Mutating a minibinder against the Porphyromonas arginine repressor

The starting design is a 64-residue minibinder with three strands and a helix, set against the arginine repressor from Porphyromonas. All structures and effects on binding described here are computed, and none comes from a laboratory measurement.

Target: MATKKEIRQALICRLIRNNDVPNQKTLRELLLINGISATQATISRDMYELNITKDRYSREDISCYRMPSEQARATQDVFRVMGTKGFRSIHYSGSFVVLKTRSGYAHSICVDIDSIANNAIVGTIAGNDTILVIPADGVSREEVVSVLAQIIPELARAN

Starting design: DKPYSVDLRIYEEDNTLNLDIYLYDKNGKYLMTRDFAYDLDEITDEDLEEIFDIIARVEYYKEN

The predicted pose of the binder on its target:
């Protein structure tokens, strides 16, 4: 029933809950002992998807991974604070919204935008560093930007 | 004033390149670390692009 990814990620969660895991090398070793082989990059992606991070309770404690349920509720994710990976700026042309990105990142941002269930955006088109956002008929620019802010937090911060 | 600050530490340990990104609140209180690890024997062009993007984003945020 469970996929290989689901099995691997469940084991990661179990290992983090039951052990003091200080780094990804140790986690990779524990996974291997339990019969799961994965690249370091795959494990990093799993950790990101599971929102597993480190925090410290005091300066004297060894920093270890914590499950999201064990983290402080007010803790912001560093990527959310710094903004969306690769996003640079927003521009407007008529009803269209144009997003500028770091070279090579337009497609991934489009995928995230397209994953939002909404009635404001018909679709997006990605170039190498540019996204054309196509709003639905009759939808205001402000409504489109409000939806985009769910993916691109910079748009909500009034920068 | 920005409500948060960030720092990046890059180091190699056991043939693994580690990027640790630290988040602090406006008062300097440590909030969290997000880390990435790349085995140097397995590193791809996509991984390198990800690494350079992380570096650039942290530097941009610190300067702006």
């Amino acid at each position: 029933m469970a996929t290989k990814k689901e099995i691997r990620q469940a084991l990661i969660c179990r290992l983090i809950r039951n052990n003091d895991v200080p780094n990804q090398k140790t986690l990779r070793e524990l996974l291997l002992i339990n019969g799961i082989s994965a690249t370091q990059a795959t494990i990093s992606r799993d950790m990101y998807e599971l929102n597993i991070t480190k925090d410290r309770y005091s300066r004297e404690d060894i920093s270890c991974y914590r499950m999201p349920s064990e983290q402080a509720r007010a803790t912001q994710d560093v990527f959310r604070v710094m903004g969306t990976k690769g996003f640079r700026s927003i521009h407007y042309s008529g009803s269209f919204v144009v997003l500028k990105t770091r070279s090579g990142y337009a497609h991934s941002i489009c995928v995230d935008i397209d994953s939002i269930a909404n009635n404001a955006i018909v679709g997006t088109i990605a170039g190498n560093d540019t996204i054309l956002v196509i709003p639905a008929d009759g939808v205001s620019r402000e409504e489109v930007v409000s939806v985009l802010a769910q993916i691109i937090p910079e748009l909500a911060r009034a920068n | 004033d920005k409500p948060y600050s960030v720092d990046l530490r890059i180091y190699e340990e056991d043939n693994t390149l580690n990027l640790d990104i630290y988040l602090y609140d406006k008062n300097g209180k440590y909030l969290m670390t997000r880390d990435f690890a790349y085995d140097l024997d397995e590193i791809t062009d996509e991984d390198l692009e990800e690494i350079f993007d992380i570096i650039a984003r942290v530097e941009y945020y610190k300067e702006n």

The binder's third strand runs along the target, with T33 pairing backbone to backbone with target K54, D35 hydrogen bonding to target Q24 and Y65, and the A37 backbone bonding to target S44. Binder Y4, V6, I21, L23, F36, I54, V58 and Y61 cover a hydrophobic patch formed by target V78, F79, V81 and M82. Around the edge, binder D14 forms a salt bridge with target K25, D39 and E42 with target R28, and D47 with target R45. Each variant is judged against the working design, the best one so far, which at first is this starting design.

1. The predicted consequence of D35->L/R57->H is greatly weakened binding. In the working design, D35 hydrogen bonds to target Q24 and Y65, while R57, on the helix, bonds to the backbone of target F79 and lies against target K85. Leucine has no polar side-chain atoms, and histidine lacks arginine's reach. Either loss could matter, but the variant has no reliable placement on the target from which to tell.

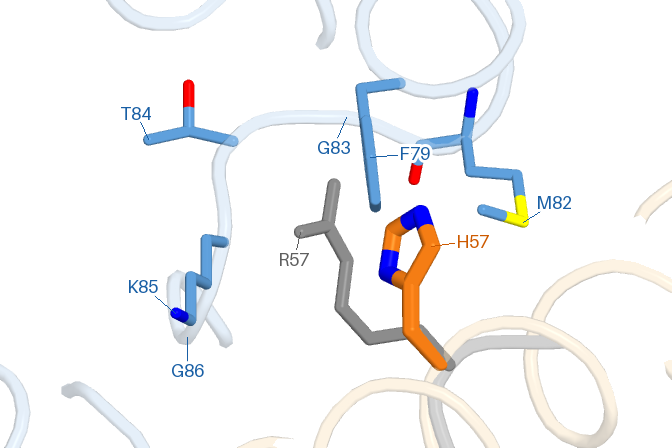
R57->H laid onto the earlier pose near target F79, G83 and K85, with the old side chain gray, the new one orange and target residues blue. Throughout, dashed lines are the polar contacts of just the one model drawn; only those that persist from model to model count as bonds in the text.

2. Carrying E42->N, the binder is predicted to bind like the working design. E42, in a loop, forms a salt bridge with target R28 and contacts target T39 and Q40, whereas the shorter, neutral asparagine makes no consistent contact. Binder D39 now touches target Q40, and D35 gains a salt bridge with target K54, which may compensate. The working design keeps E42.

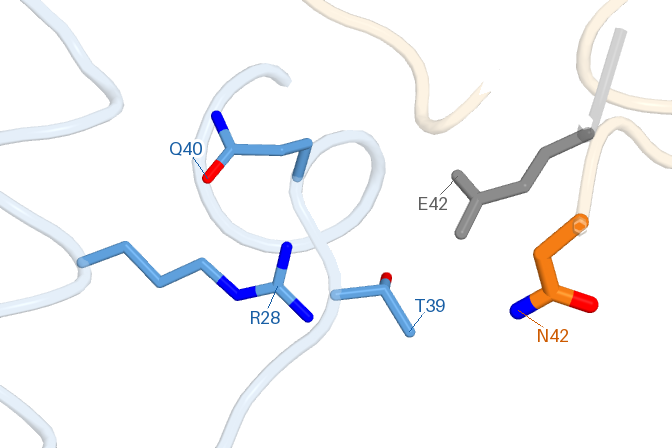
E42->N beside target R28, T39 and Q40.

3. In the D39->Y variant, the binder's modelled hold on the target is weaker. D39, on the third strand, is the other partner of target R28. Tyrosine removes the charge and adds a bulky ring, and the complex no longer settles into a dependable pose. Of the two acids facing that arginine, D39 seems the harder to spare, though the added bulk may also be responsible.

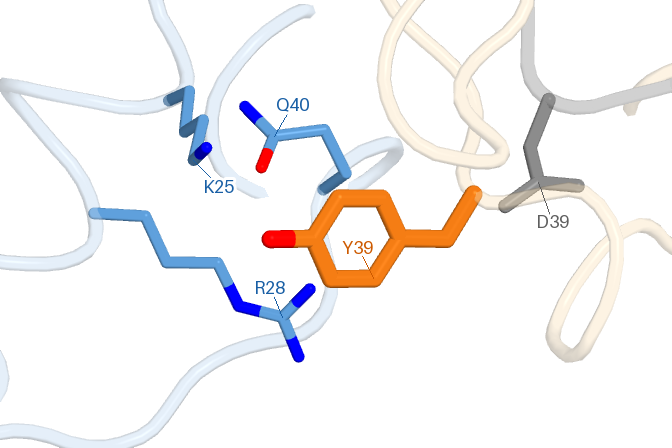
D39->Y with target K25, R28 and Q40.

4. Should the binder carry D35->Y/F36->Y, its affinity for the target is expected to fall steeply. One mutation puts a large ring where a small carboxylate bonds to target Q24 and Y65. The other adds a hydroxyl to the ring lying against target F79. The variant's position is too uncertain to read contacts from, but this is the second large loss involving D35, which suggests that its polar site is particular.

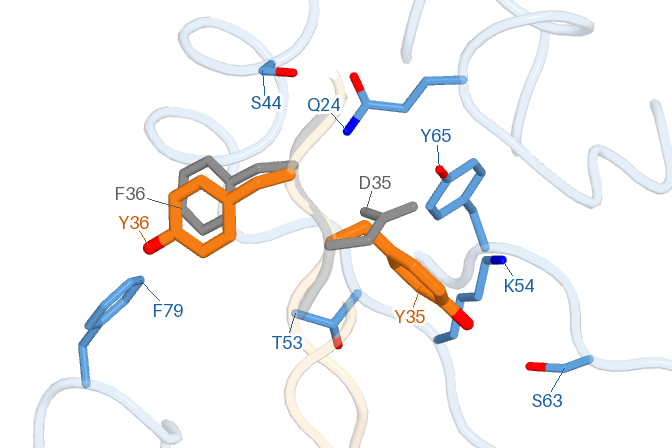
D35->Y/F36->Y superposed on the earlier pose, near target Q24, Y65 and F79.

5. The computed effect of F36->E/A37->R on binding, judged against the working design, is a large reduction. F36 contributes a hydrophobic contact with target F79, and A37 sits close against target Q24 and Q40, its backbone bonded to target S44. A charge beside the hydrophobic patch and a long side chain in alanine's place are both plausible causes. No trustworthy pose emerges to separate them.

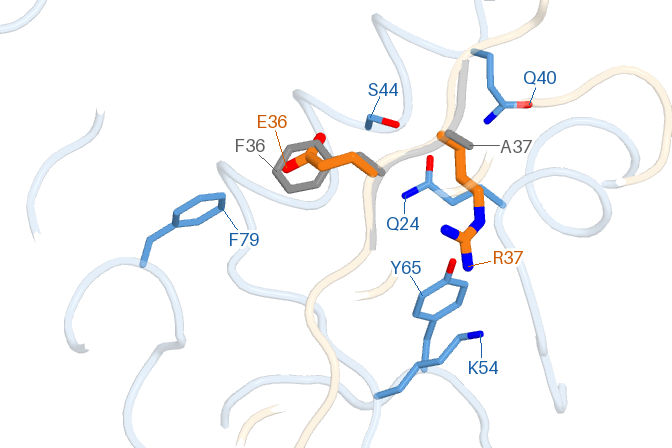
F36->E/A37->R overlaid on the earlier pose, with target Q24, Q40, S44 and F79.

6. D14->Y/F36->Y results in weakened binding in the prediction. The loop residue D14 gives up the charge that pairs with target K25, and position 36 again gains a hydroxyl near target F79. The docking is once more uncertain. The loss is smaller than when the same F36->Y accompanies D35->Y, hinting that position 14 takes a tyrosine more easily than position 35.

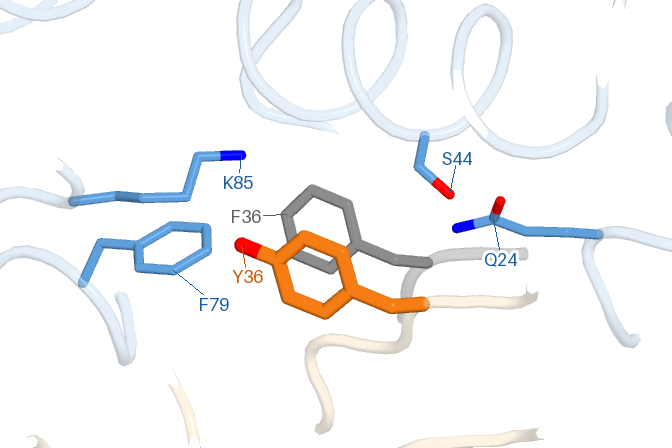
F36->Y among target Q24, S44, F79 and K85.

7. With F36->M/F52->D, the binder is predicted to bind better than the working design. Methionine keeps the contact with target F79 and also reaches target S44, so a flexible, nonpolar chain may suit this spot better than the tyrosine or glutamate tried earlier. On the helix, F52 has no regular partner, whereas D52 forms a salt bridge with target R102. Elsewhere, binder I21 picks up target M82, and R34 and D53 gain hydrogen bonds to the target backbone. The credit cannot be divided, and both mutations enter the working design.

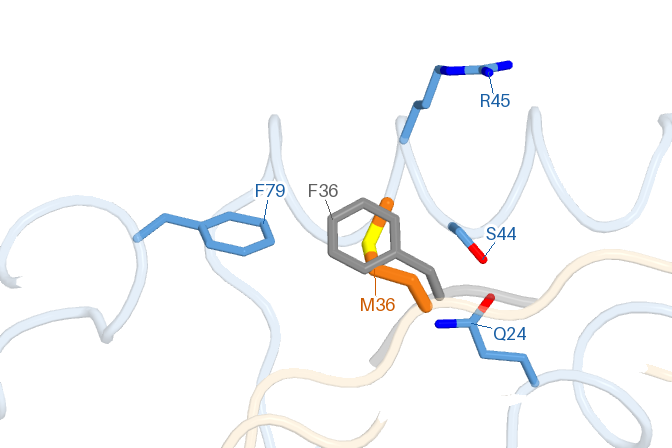
F36->M with target Q24, S44, R45 and F79.

8. In the M32->N variant, the computed grip on the target is stronger. M32, on the third strand, touches target T53, T75, D77 and V78, while asparagine touches only T53. Further along the strand, binder R34 trades its packing against target Y48 for a hydrogen bond to that residue's backbone and a contact with target N51, and D35 gains a salt bridge with target K54. Perhaps the smaller side chain lets the strand seat better, since its own contacts do not explain the gain. N32 is carried forward.

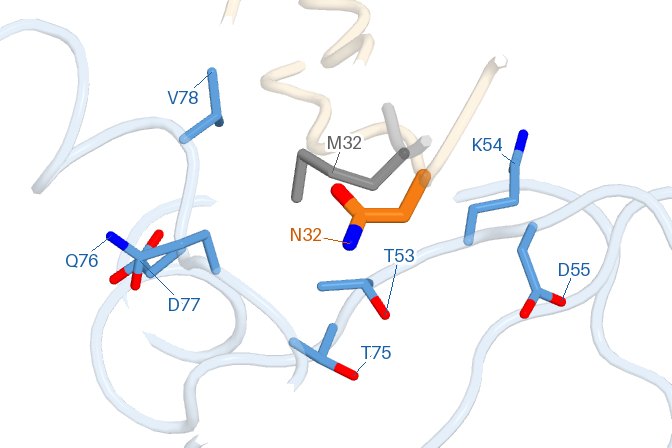
M32->N with target T53, T75, D77 and V78.

9. If the binder carries I54->M/R57->E, its predicted affinity falls. Binder I54 only grazes target F79, and methionine makes no lasting contact there. R57 hydrogen bonds to the backbone of target F79 and G83 and lies against target K85, whereas glutamate merely brushes the surrounding loop. The hydrophobic contacts of the binder's first two strands also rearrange. Glutamate cannot donate hydrogen bonds to backbone carbonyls, which probably contributes, although I54->M may share the blame.

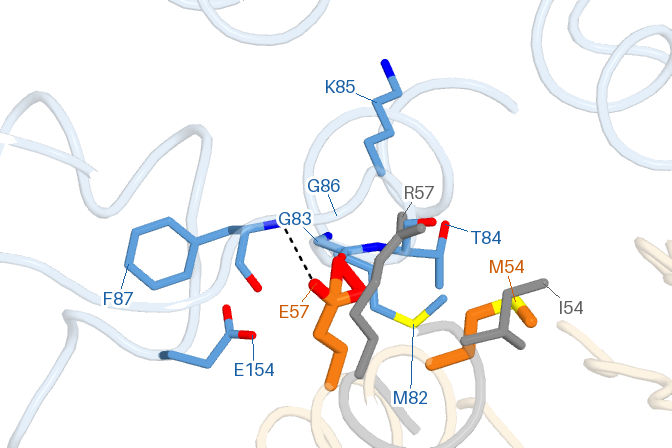
I54->M/R57->E near target M82, G83, K85 and G86.

10. Against the working design, the modelled effect of T33->A/Y38->E is a reduction in binding. Alanine preserves the backbone pairing of position 33 with target K54. Y38 rests against target A41, while glutamate makes only glancing contact with A41 and Q40. The binder also shifts, with Y4 moving from target V81 to V78, L23 gaining target T75 and F79, and V6 and I21 leaving target V78. Losing the ring at 38 is a reasonable explanation, but it is not tested alone.

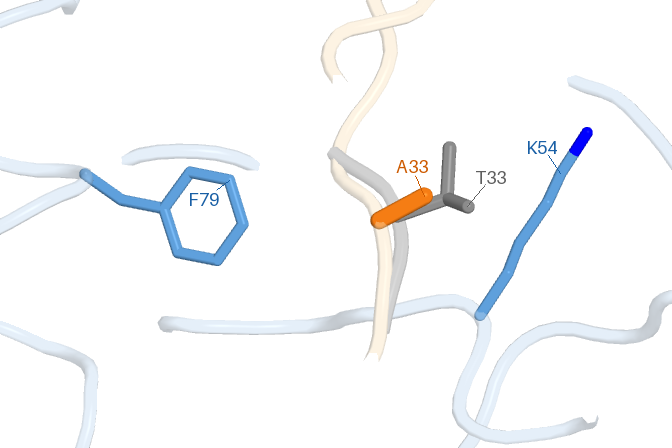
T33->A with target K54 and F79, the old binder superposed on the new pose.

11. The expected consequence of T33->Y/D53->S is strengthened binding. Y33 lies against target K54, a good partner for a ring given lysine's long aliphatic stem, and the strand's backbone hydrogen bond moves to target T53. On the helix, D53 contacts target G86, R88 and R102, whereas S53 hydrogen bonds to target E154, which an aspartate would tend to repel. The binder shifts, but Y4, V6, I21 and L23 change partners much as in the previous variant, so that alone cannot explain the gain. Both mutations join the working design, with neither isolated as the cause.

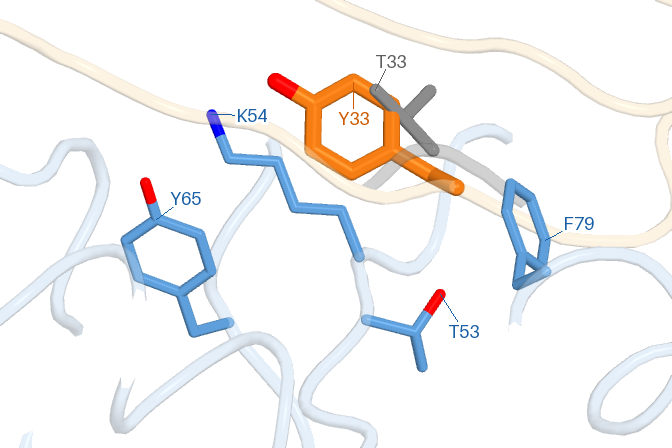
T33->Y with target T53, K54, Y65 and F79, the old binder laid onto the new pose.

12. Carrying Y60->V, the binder does about as well as the working design in the prediction. Tyrosine and valine, late in the helix, both touch target P153. A modest nonpolar side chain appears sufficient for that contact. Y60 stays.

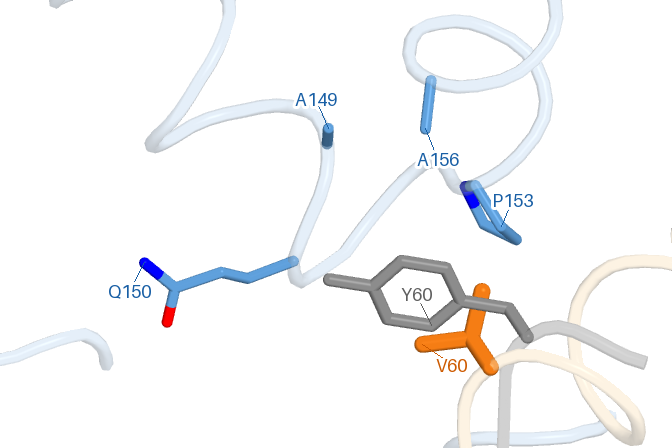
Y60->V near target Q150, P153 and A156.

13. In the E50->M variant, the binder's predicted hold is much weaker. E50, on the helix, forms salt bridges with target R45 and R102 and touches target T84. Methionine keeps only the T84 contact, and binder M36 loses its contact with target R45 as well. The two side chains are similar in length, so this single mutation points to the negative charge between the two arginines as the important feature.

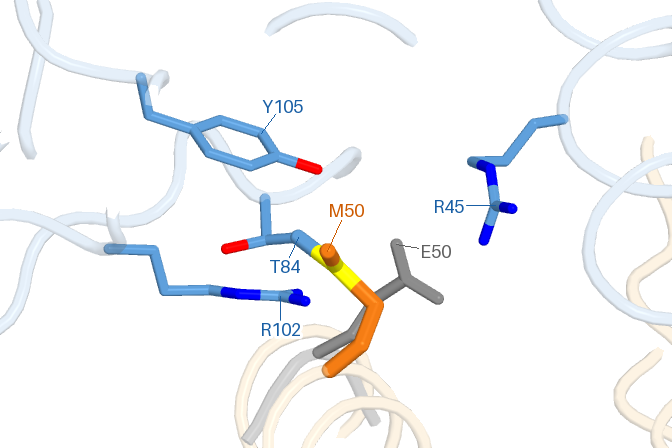
E50->M with target R45, T84 and R102.

14. Should the binder carry E46->D, its computed affinity holds roughly steady. E46, early in the helix, forms salt bridges with target R88 and R102, while the shorter aspartate just skims R102. These bridges appear to be worth much less than those of E50, perhaps because a negative charge remains nearby. The working design retains E46.

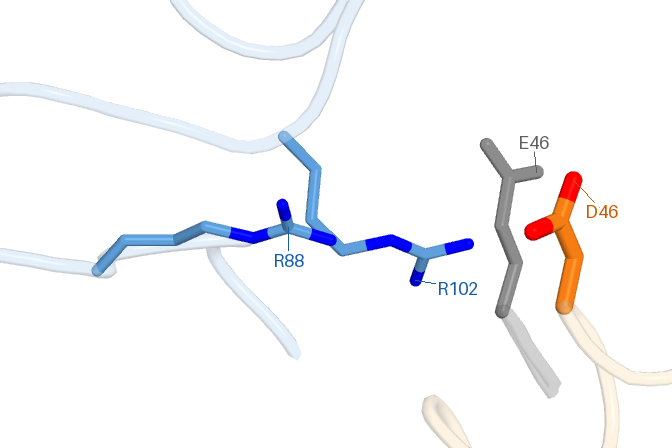
E46->D facing target R88 and R102.

15. The predicted effect of E50->V/R57->Y on binding is a large reduction. Valine loses both arginine salt bridges and touches only target G83. R57 by now hydrogen bonds to the backbone of target V81 and G83 and forms a salt bridge with target E154, despite the like charge of target K85 nearby. Tyrosine exchanges these for nonpolar contacts with target V78, V81, M82 and P153. Removing the charge at 50 could account for the loss by itself, so the tyrosine's share is unclear.

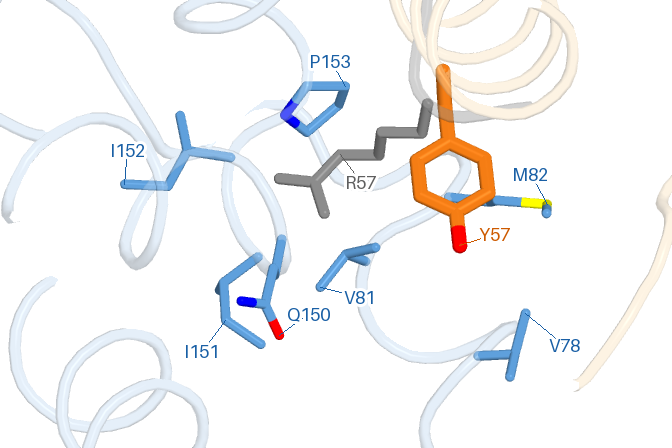
R57->Y with target V78, V81, M82 and P153.

16. R34->V/R57->T brings greatly weakened binding in the model. R34 stretches from the third strand across target Y48 and F79 and hydrogen bonds to target N51, while R57 ties the helix to the target backbone and E154. Short, branched side chains are unlikely to span either gap, and the prediction finds no convincing way to dock the variant. Neither mutation is kept.

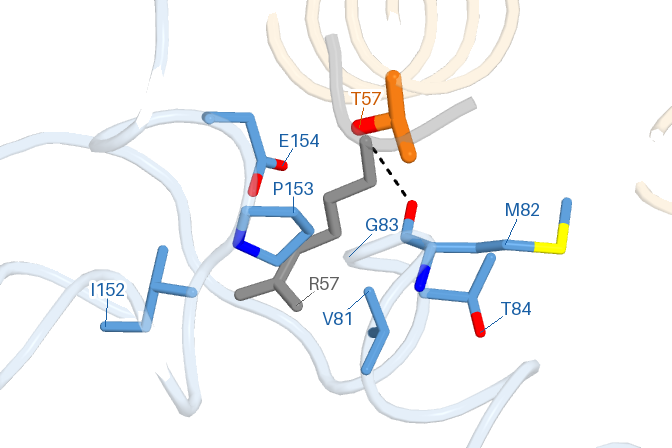
R57->T near target V81, G83, P153 and E154.

The best design overall is variant 11, which differs from the start by M32->N/T33->Y/F36->M/F52->D/D53->S. It is predicted to bind far better than the starting design, and its interface is modelled with confidence.

Final design: DKPYSVDLRIYEEDNTLNLDIYLYDKNGKYLNYRDMAYDLDEITDEDLEEIDSIIARVEYYKEN

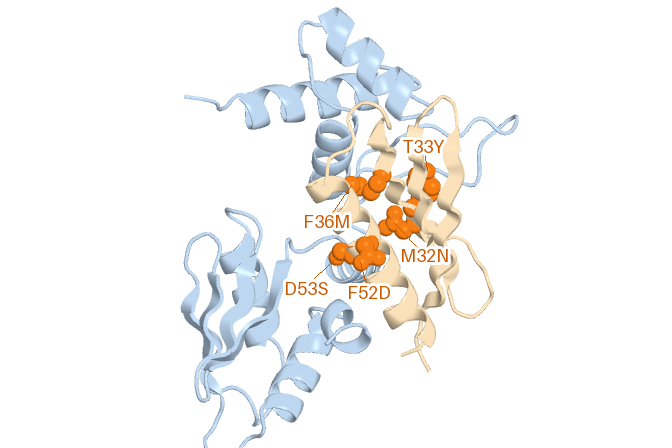
The whole final complex, with the target pale blue, the binder pale orange and the side chains that differ from the start as orange spheres.

Against this target, the predictions favor a strand laid along a largely polar surface, next to a nonpolar face (binder Y4, V6, I21, L23, V58 and Y61) covering target V78, F79 and M82. Along the strand they prefer a small polar N32, which in the final pose bonds to target T53 and T75. The best design follows it with an aromatic at 33 against target K54, a long arginine at 34 for target N51, aspartate at 35 for target Q24 and Y65, a flexible methionine at 36, a small alanine at 37 and a ring at 38. Most of these preferences come from paired mutations and remain tentative.

The predictions also favor acids opposite the target's arginines, most clearly binder E50 between target R45 and R102, then D39 at target R28. Binder D52 ends up paired with target R157, while the acidic target E154 is met by S53 and R57. Positions 42, 46 and 60 tolerate the substitutions tried. The changes to avoid are removing the charge at 50 or 39 and, less certainly, putting hydrophobic residues at 35, placing charge or bulk at 36 and 37, or replacing R34 or R57. Every variant lacking R57 is predicted to bind worse, though always alongside a second mutation.